The surface this binder covers combines a largely hydrophobic helix at the target's N-terminus with a neighbouring patch of strands and loops, where aromatic and basic side chains lie close to the C-terminus. The target is a 14 kDa phosphohistidine phosphatase-like protein from Bilateria, possibly a single domain of it, and the binder is a helical minibinder of 64 residues. Binding is predicted in silico: every structure and outcome here comes from a model, none from measurement.

Target sequence: MNFRALLLVDVVFRSAVAVKFNSLPASVFGLPQLCNKPVLAKSTPRRWATSMSDDQKLAAVPEVDIDDNGRFKYILIEVHTDSGNSKHVVRGYGWAGFHADVYDKVVPGIEALGLDCECKGGGRIEHHQEEKKLLVYGYSIGYGKADHSITVDLLKRKYPDYESITFTNEGY

Starting binder: QSLSMEERSAKIAQIVSKISRQDFIDYLEGKMSLEELKEKYPFLSEELNEEDEDFLKELAHAAQ

The two are predicted to dock like this:
Amino acid sequence: MNFRALLLVDVVFRSAVAVKFNSLPASVFGLPQLCNKPVLAKSTPRRWATSMSDDQKLAAVPEVDIDDNGRFKYILIEVHTDSGNSKHVVRGYGWAGFHADVYDKVVPGIEALGLDCECKGGGRIEHHQEEKKLLVYGYSIGYGKADHSITVDLLKRKYPDYESITFTNEGY
Amino acid sequence: QSLSMEERSAKIAQIVSKISRQDFIDYLEGKMSLEELKEKYPFLSEELNEEDEDFLKELAHAAQ
């Protein structure tokens, strides 16, 4: 019996009961994280011999890599060096059926540089390249809601000529 | 307009309360797909929109 499944069933059934009686407290189903956050112990299985400094390693990871058009799942990743320096990066792709698919695809390449990754939440991005518009919104059930203001700041750096780069904390 | 997390959760909870608890457990554990659930309970196809189905798929994925 999967303990996560049992906990989620209990949360869902509590919500169903509470709906019959008018309102739910935000905390009943408001766990943005479902204990799926990978806090990696710092056991990189093997340190690649590299002459790159921690700053050079971070610089080698693009801040933003997202599809040019569509409405797709995205995650905000904090990338850490051994020295404690870090930066945030944004990744989102229309082929990803789950937020975890984005993480699983992207992270091995970053870790191969000797860096560690932490997913800081997710959501969706709506990108209309020809109209020069981006909208960031929603949340990930597994990773939680990202701080979309960080995401928008990064998007503005990659797309300084865009007419509208905005976020909302609503939606899914 | 997309539903808030609280609104989505309440909608899903109300819909799921109409099916067998064991069938929903089986769905969350990956023993039954969403398509198999919709075959057993045809009303789900009418009450669930695309965002509801994605929510349910993400929920099952997180449970596994």

At the start, binder helices 1 and 2 lie mainly against the target's N-terminal helix, while helix 5 reaches across to target residues Lys73, Phe98, Arg124, Ile141 and Tyr172. Each variant is made from and compared with the template, the best design so far.

## Variant 1: A13M

With A13M, in helix 1, the modelled interface improves. The binder's Ala13 sat against target Val12, Ser15 and Ala16, whereas methionine lies against target Phe13, which binder Phe24 now touches too. Contacts with target Phe29 disappear. A long, flexible, nonpolar side chain probably covers an aromatic ring better than a methyl group can. A13M enters the template.

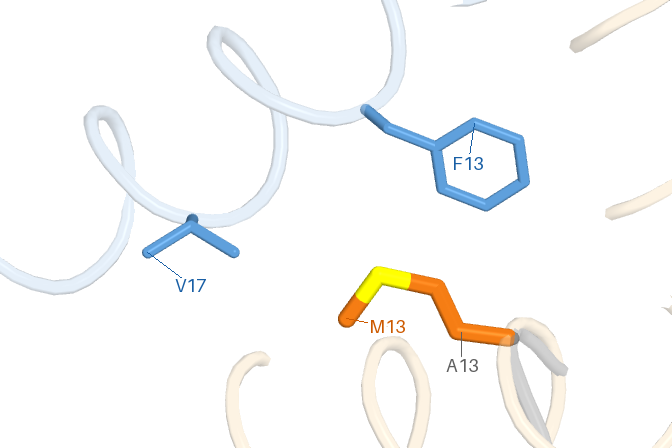
A13M near target Phe13 and Val17, with the old binder laid onto the new pose; the old side chain is gray, the new one orange and the target's residues blue. Only one of the repeated predictions is pictured each time, with dashes for its possible hydrogen bonds; the text follows the consensus of the predictions, so the two can differ.

## Variant 2: R21L

R21L, in helix 2, ranks about the same as the template. Arginine formed a salt bridge with target Asp10, and leucine finds no lasting partner. Binder Phe24 and Leu28 also lose their hold on target Phe13 and Val9, respectively. The salt bridge seems to contribute little, as is common for charge pairs that must compete with water. The template is unchanged.

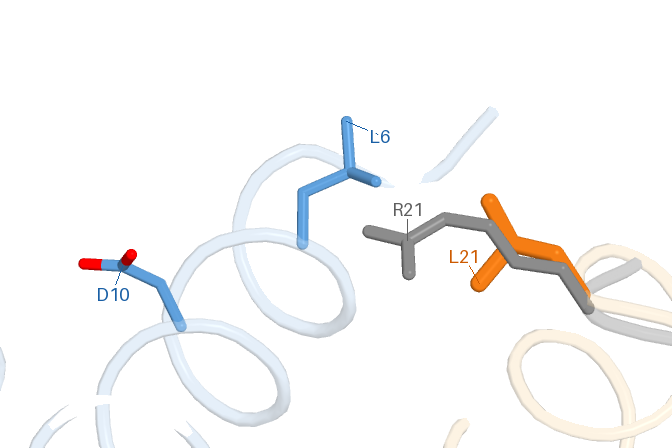
R21L with target Leu6 and Asp10.

## Variant 3: M5F/F55I

M5F/F55I, in helices 1 and 5, is predicted to stabilize the complex. Binder Phe5 rests on target Tyr139, as methionine did. Ile55 keeps the old ring's packing against target Ile141 and Tyr172, but gives up Tyr139 and a backbone hydrogen bond to Tyr172. Binder Ser2 gains a hydrogen bond to the backbone of target Gly171, and binder Glu51 meets Tyr172. The nonpolar bulk may be better distributed this way, though neither mutation can be credited alone. Both are carried forward.

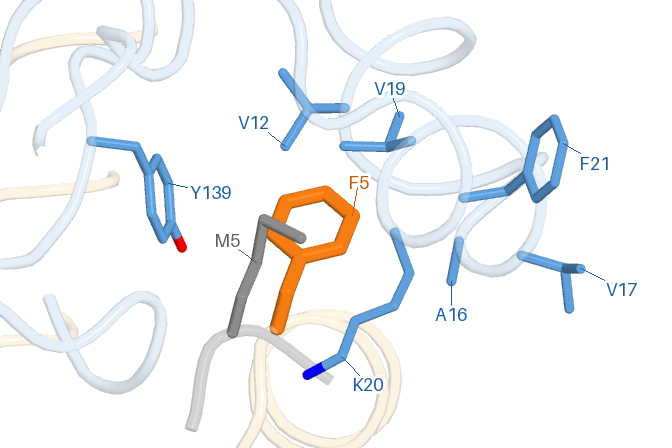
M5F with target Val12, Ala16, Val17, Val19, Lys20, Phe21 and Tyr139.

## Variant 4: R21T/I25E

The helix 2 pair R21T/I25E gives a better predicted binder. In the current template, neither Arg21 nor Ile25 holds a steady contact. Thr21 now packs against target Asn2 and hydrogen-bonds to it and to the backbone of Met1, while Glu25 forms a salt bridge with target Arg4. Polar groups plausibly suit this polar tip of the target helix.

The binder also repositions: its Phe5 gains target Phe13 and Val17, its Met13 moves from target Phe13 to Asp10, and its Ala63 leaves target Ala5. Some of the benefit may come from this new seating. Both mutations join the template.

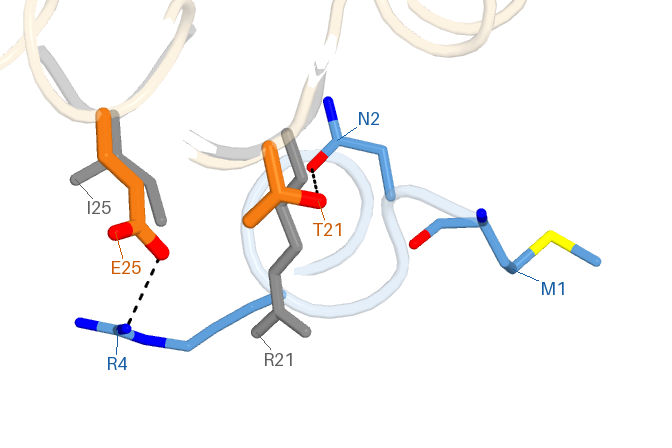
R21T/I25E with target Met1, Asn2 and Arg4, the old binder laid onto the new pose.

## Variant 5: F5M/A63I

F5M/A63I, in helices 1 and 5, leaves the ranking essentially unchanged. Methionine reaches the same target residues as binder Phe5: Phe13, Ala16, Val17 and Tyr139. Ile63 touches target Leu8, where alanine had no steady contact. Unless the effects cancel, position 5 seems to accept either large nonpolar residue, and the extra packing adds little. The template stays.

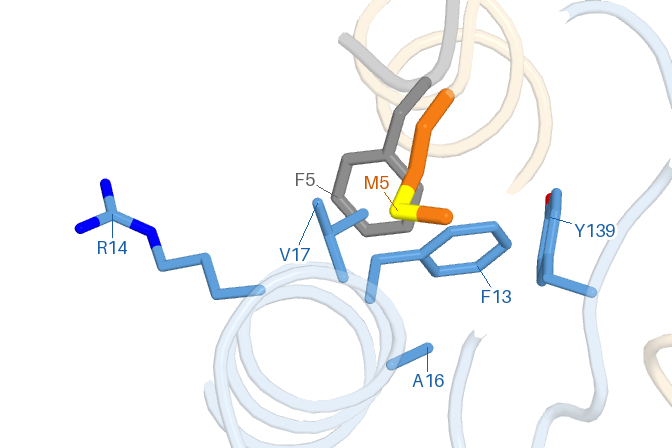
F5M with target Phe13, Arg14, Ala16, Val17 and Tyr139.

## Variant 6: R8L/E25G

R8L/E25G, in helices 1 and 2, ranks worse. Binder Arg8 lay against target Phe13, but leucine contacts target Tyr172 instead. Glycine cannot make the salt bridge to target Arg4 and also tends to weaken helices. Binder Val16 slides from target Leu6 to Ala5 and Val9. Either mutation could be responsible, and neither is kept.

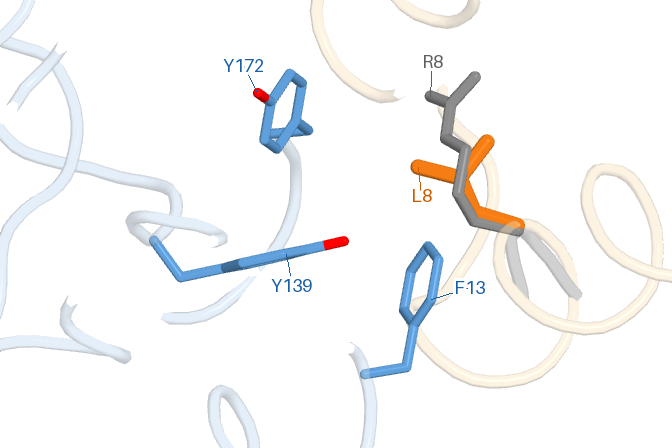
R8L with target Phe13, Tyr139 and Tyr172.

## Variant 7: D54Y

D54Y, in helix 5, is predicted to destabilize the complex severely. Asp54 bridged to target Lys73 and Arg124, and both hydrogen-bonded to and packed against Tyr172. With tyrosine, the model cannot place the binder reliably, so no new contacts can be trusted. A bulky neutral ring presumably fails to replace a compact carboxylate between basic side chains. Asp54 stays.

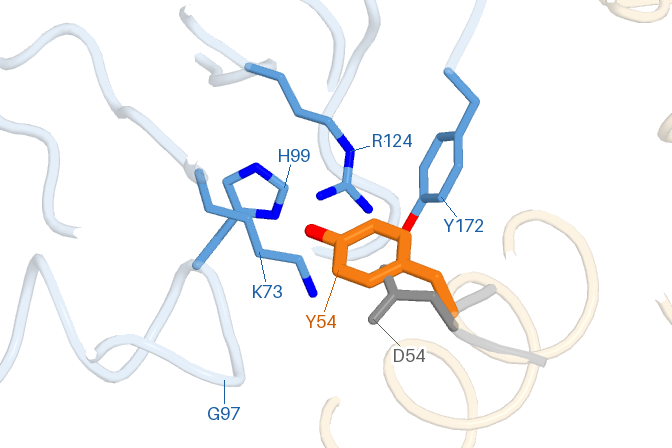
D54Y with target Lys73, Gly97, His99, Arg124 and Tyr172, the variant laid onto the earlier design's pose.

## Variant 8: T21S/I55M

With T21S/I55M, in helices 2 and 5, the modelled interface deteriorates sharply. No dependable pose emerges. Serine keeps a hydroxyl but lacks the methyl that may help Thr21 sit against target Asn2. Methionine is more flexible than Ile55, which fitted against target Phe13, Ile141 and Tyr172. Branched side chains may matter at either site, but the pair cannot show which. Both mutations are dropped.

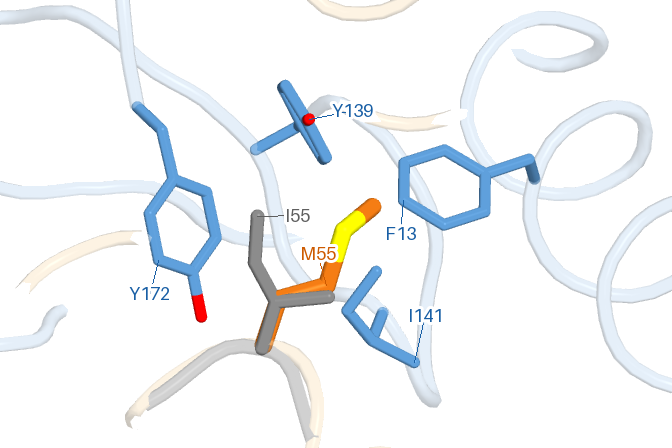
I55M with target Phe13, Tyr139, Ile141 and Tyr172, the variant laid onto the earlier design's pose.

## Variant 9: L3E/E58S

L3E/E58S, in the N-terminal loop and helix 5, yields a poorer predicted binder. Position 3 only grazes target Gly171 before and after. Glu58, however, formed a salt bridge with target Lys73, packed against Phe98 and Ile141, and hydrogen-bonded to the side chain and backbone of His99. Serine retains only Ile141. The pose moves, costing binder Thr21 its hydrogen bond to target Asn2 and binder Phe24 its contact with target Val9. E58S is the likelier cause, and the template stands.

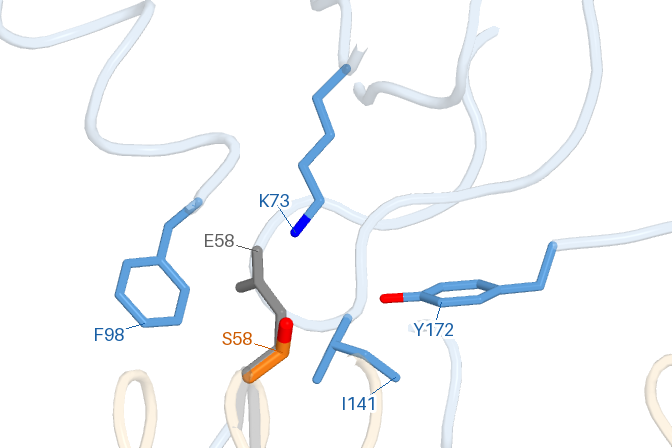
E58S with target Lys73, Phe98, Ile141 and Tyr172, the old binder laid onto the new pose.

## Variant 10: E58D

E58D, at the same helix 5 position, ranks far worse. Aspartate keeps target Lys73 and Ile141 but trades Phe98 and His99 for packing and a hydrogen bond with Tyr172. The binder shifts, gaining hydrogen bonds to the target's C-terminal backbone, while its Phe5 loses target Phe13 and Val17 and its Met13 loses target Asp10. Charge alone is evidently insufficient: glutamate's extra methylene probably lets it reach Lys73 and His99 together. Glu58 is retained.

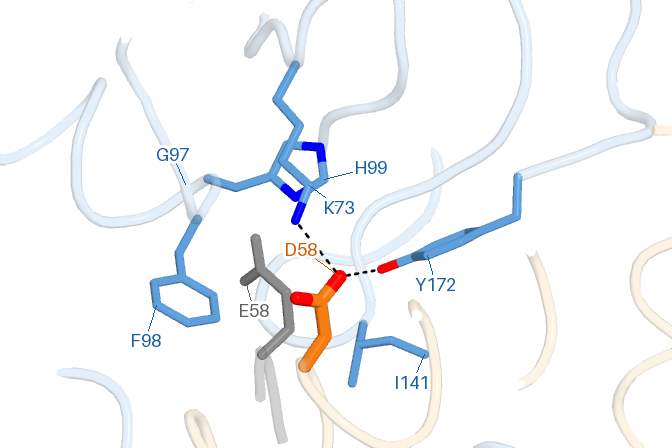
E58D with target Lys73, Gly97, Phe98, His99, Ile141 and Tyr172.

## Variant 11: R8L

On its own, R8L in helix 1 is predicted to destabilize the complex. Leucine again contacts target Tyr172 in place of Phe13, and binder Glu25 loses its salt bridge to target Arg4. Arginine's long chain and flat, charged tip may suit the Phe13 ring better. R8L could therefore explain the result of variant 6, leaving the value of Glu25 uncertain. Arg8 remains.

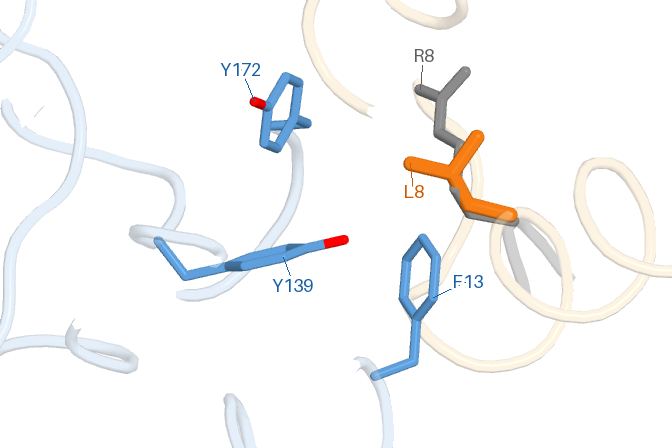
R8L with target Phe13, Tyr139 and Tyr172.

## Variant 12: M13V/I55F

M13V/I55F, in helices 1 and 5, makes a much poorer predicted binder. Met13 covered target Val9 and Asp10, whereas valine sits by Val12, Ser15 and Ala16, as the original alanine did. Phe55 keeps target Ile141 and Tyr172 but exchanges Phe13 for Tyr139. Binder Phe5 and Ile12 also leave target Phe13, and binder Val16 leaves target Leu6. The binder appears to slip back toward its starting arrangement, and neither mutation is adopted.

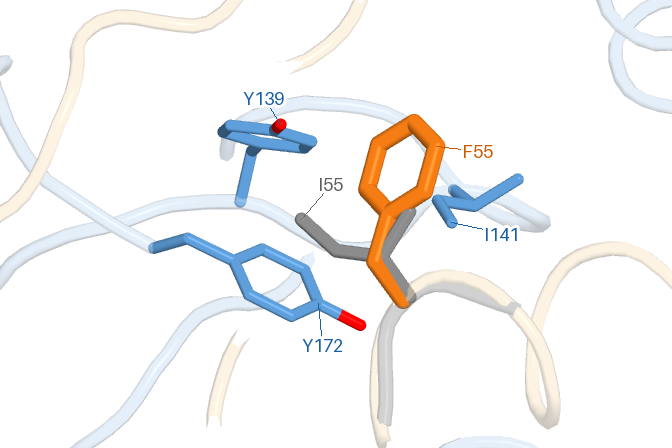
I55F with target Tyr139, Ile141 and Tyr172, the old binder laid onto the new pose.

## Variant 13: E58L/L59Q

The helix 5 pair E58L/L59Q ranks much worse. The binder's position becomes uncertain. Leucine cannot reproduce the polar bonds from Glu58 to target Lys73 and His99, while glutamine brings an amide to where Leu59 met target Val9, Val12 and Ile141. Each probably has the wrong polarity for its site. The template is kept.

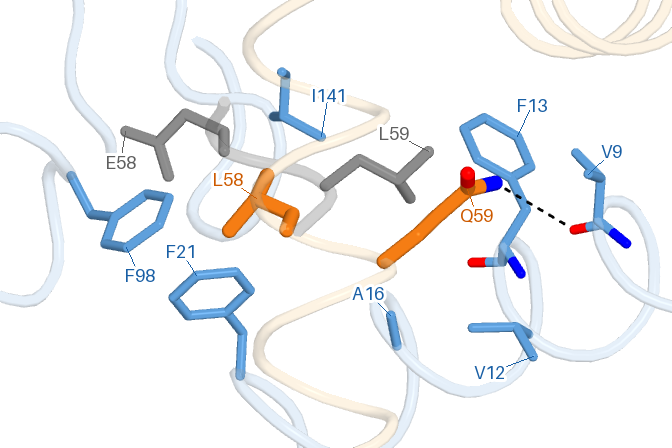
E58L/L59Q with target Val9, Val12, Phe13, Ala16, Phe21, Phe98 and Ile141.

## Variant 14: T21R/I55Y

T21R/I55Y, in helices 2 and 5, is predicted to destabilize the complex greatly. The model settles on no reliable arrangement. Arginine is unlikely to mimic the short-range bonds from Thr21 to target Met1 and Asn2, and tyrosine adds bulk and a hydroxyl beside target Phe13, Ile141 and Tyr172. Earlier templates accommodated Arg21 and Phe55, so any mismatch may be specific to the present pose. Neither mutation is kept.

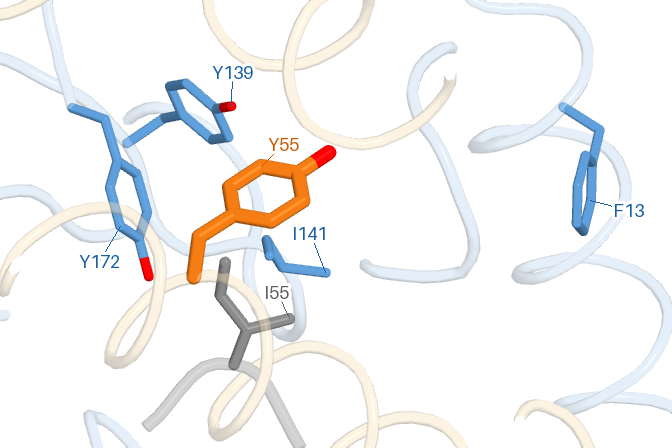
I55Y with target Phe13, Tyr139, Ile141 and Tyr172.

## Variant 15: I12A/F24Y

Under I12A/F24Y, in helices 1 and 2, the modelled interface deteriorates markedly. Binder position 12 switches from target Phe13 to Leu8, and position 24 from target Ala5 and Val9 to Arg4 and Leu8. Binder Ser9, Met13 and Val16 lose target Phe13, Asp10 and Leu6, respectively, with Val16 moving to Ala5 and Leu8. Lost bulk or the added hydroxyl may draw the binder onto a less suitable side of the target helix. The template stands.

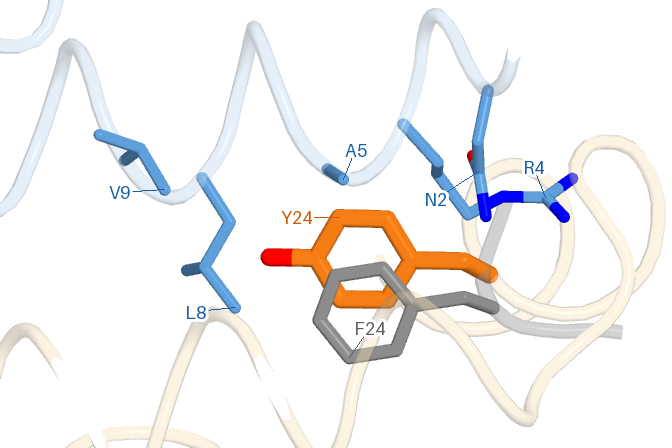
F24Y with target Asn2, Arg4, Ala5, Leu8 and Val9.

## Variant 16: H61L

H61L, near the end of helix 5, is a far poorer predicted binder. His61 lay against target Phe98, and the leucine variant has no trustworthy pose. A flat ring may suit Phe98 better, although this contact hardly explains so large an effect. His61 stays.

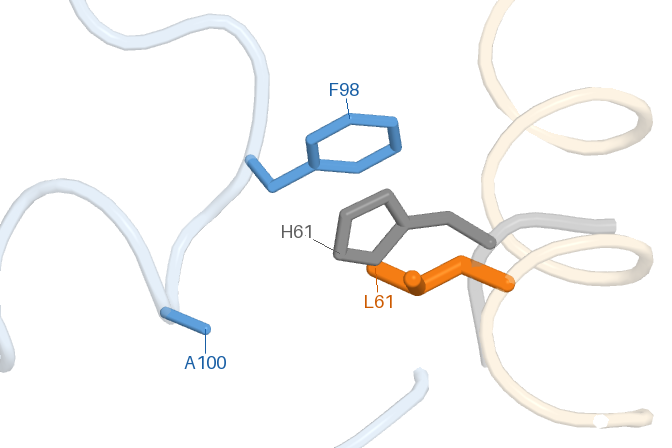
H61L with target Phe98 and Ala100.

## Variant 17: R8W/T21H

R8W/T21H, in helices 1 and 2, ranks far below the template. The model cannot dock it with confidence. Tryptophan may be too broad for the space binder Arg8 occupied against target Phe13, and histidine may not reproduce threonine's hydrogen bonds to target Met1 and Asn2. The effects cannot be separated, and both mutations are dropped.

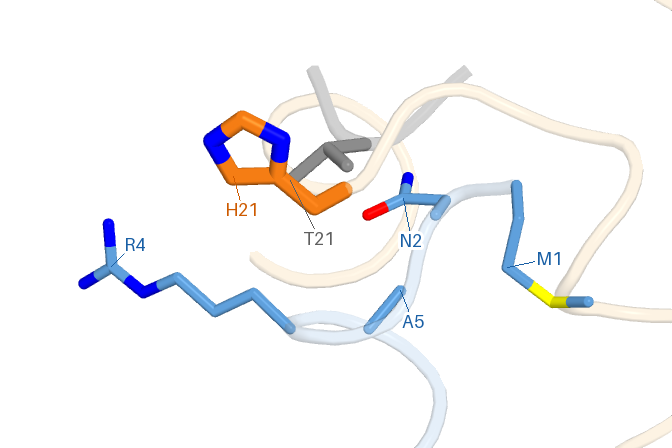
T21H with target Met1, Asn2, Arg4 and Ala5.

## Variant 18: I55V/E58M

With I55V/E58M, both in helix 5, the modelled interface deteriorates severely. The binding mode is unresolved. Valine keeps isoleucine's branching but may underfill the space by target Phe13, Ile141 and Tyr172. Methionine offers glutamate's reach without the carboxylate that engaged target Lys73 and His99. Neither is carried forward.

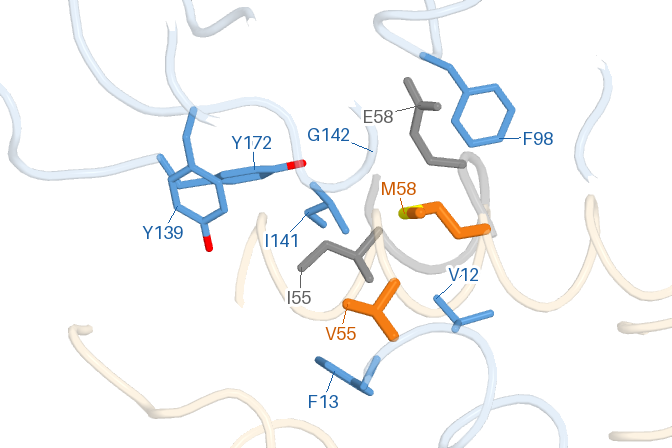
I55V/E58M with target Val12, Phe13, Phe98, Tyr139, Ile141, Gly142 and Tyr172.

## What the target wants

The best design is variant 4, carrying M5F/A13M/R21T/I25E/F55I. It ranks far better than the start, and its interface is predicted with confidence.

Final binder: QSLSFEERSAKIMQIVSKISTQDFEDYLEGKMSLEELKEKYPFLSEELNEEDEDILKELAHAAQ

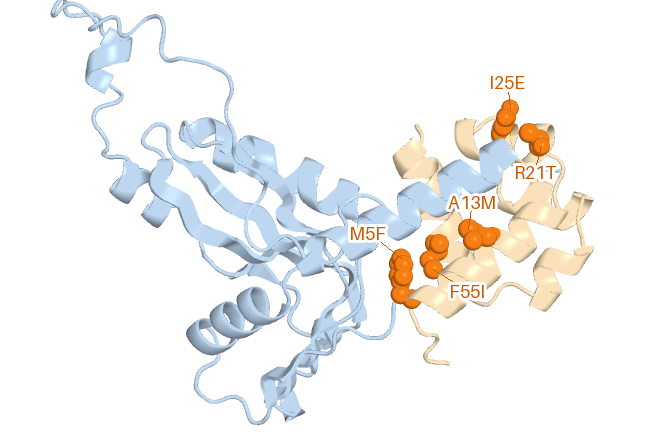
The whole final complex, with the target pale blue, the binder pale orange and side chains that differ from the start as orange spheres.

The predictions favor an acidic helix 5 facing the target's basic patch: binder Asp54 for target Lys73, Arg124 and Tyr172, and binder Glu58 for Lys73 and His99. Beside them, they favor binder His61 against target Phe98. Single mutations support each of these choices.

They also favor nonpolar cover over target Val9, Phe13 and Ile141. On the binder, that means phenylalanine or methionine at 5, methionine at 13, Ile12, Phe24, Ile55 and Leu59, with Arg8 lying against target Phe13. At the target's N-terminus, they favor small, polar Thr21 for Met1 and Asn2, with Glu25 near Arg4. Apart from Arg8 and Met13, these preferences rest on paired mutations and are less certain.

The models disfavor shortening or neutralizing the acidic side chains of helix 5, placing leucine at 8 or 61, and making changes that pull helix 1 off target Phe13. Every variant that replaces Thr21 or Ile55 also ranks far worse, always alongside a second mutation, so even conservative changes there call for caution.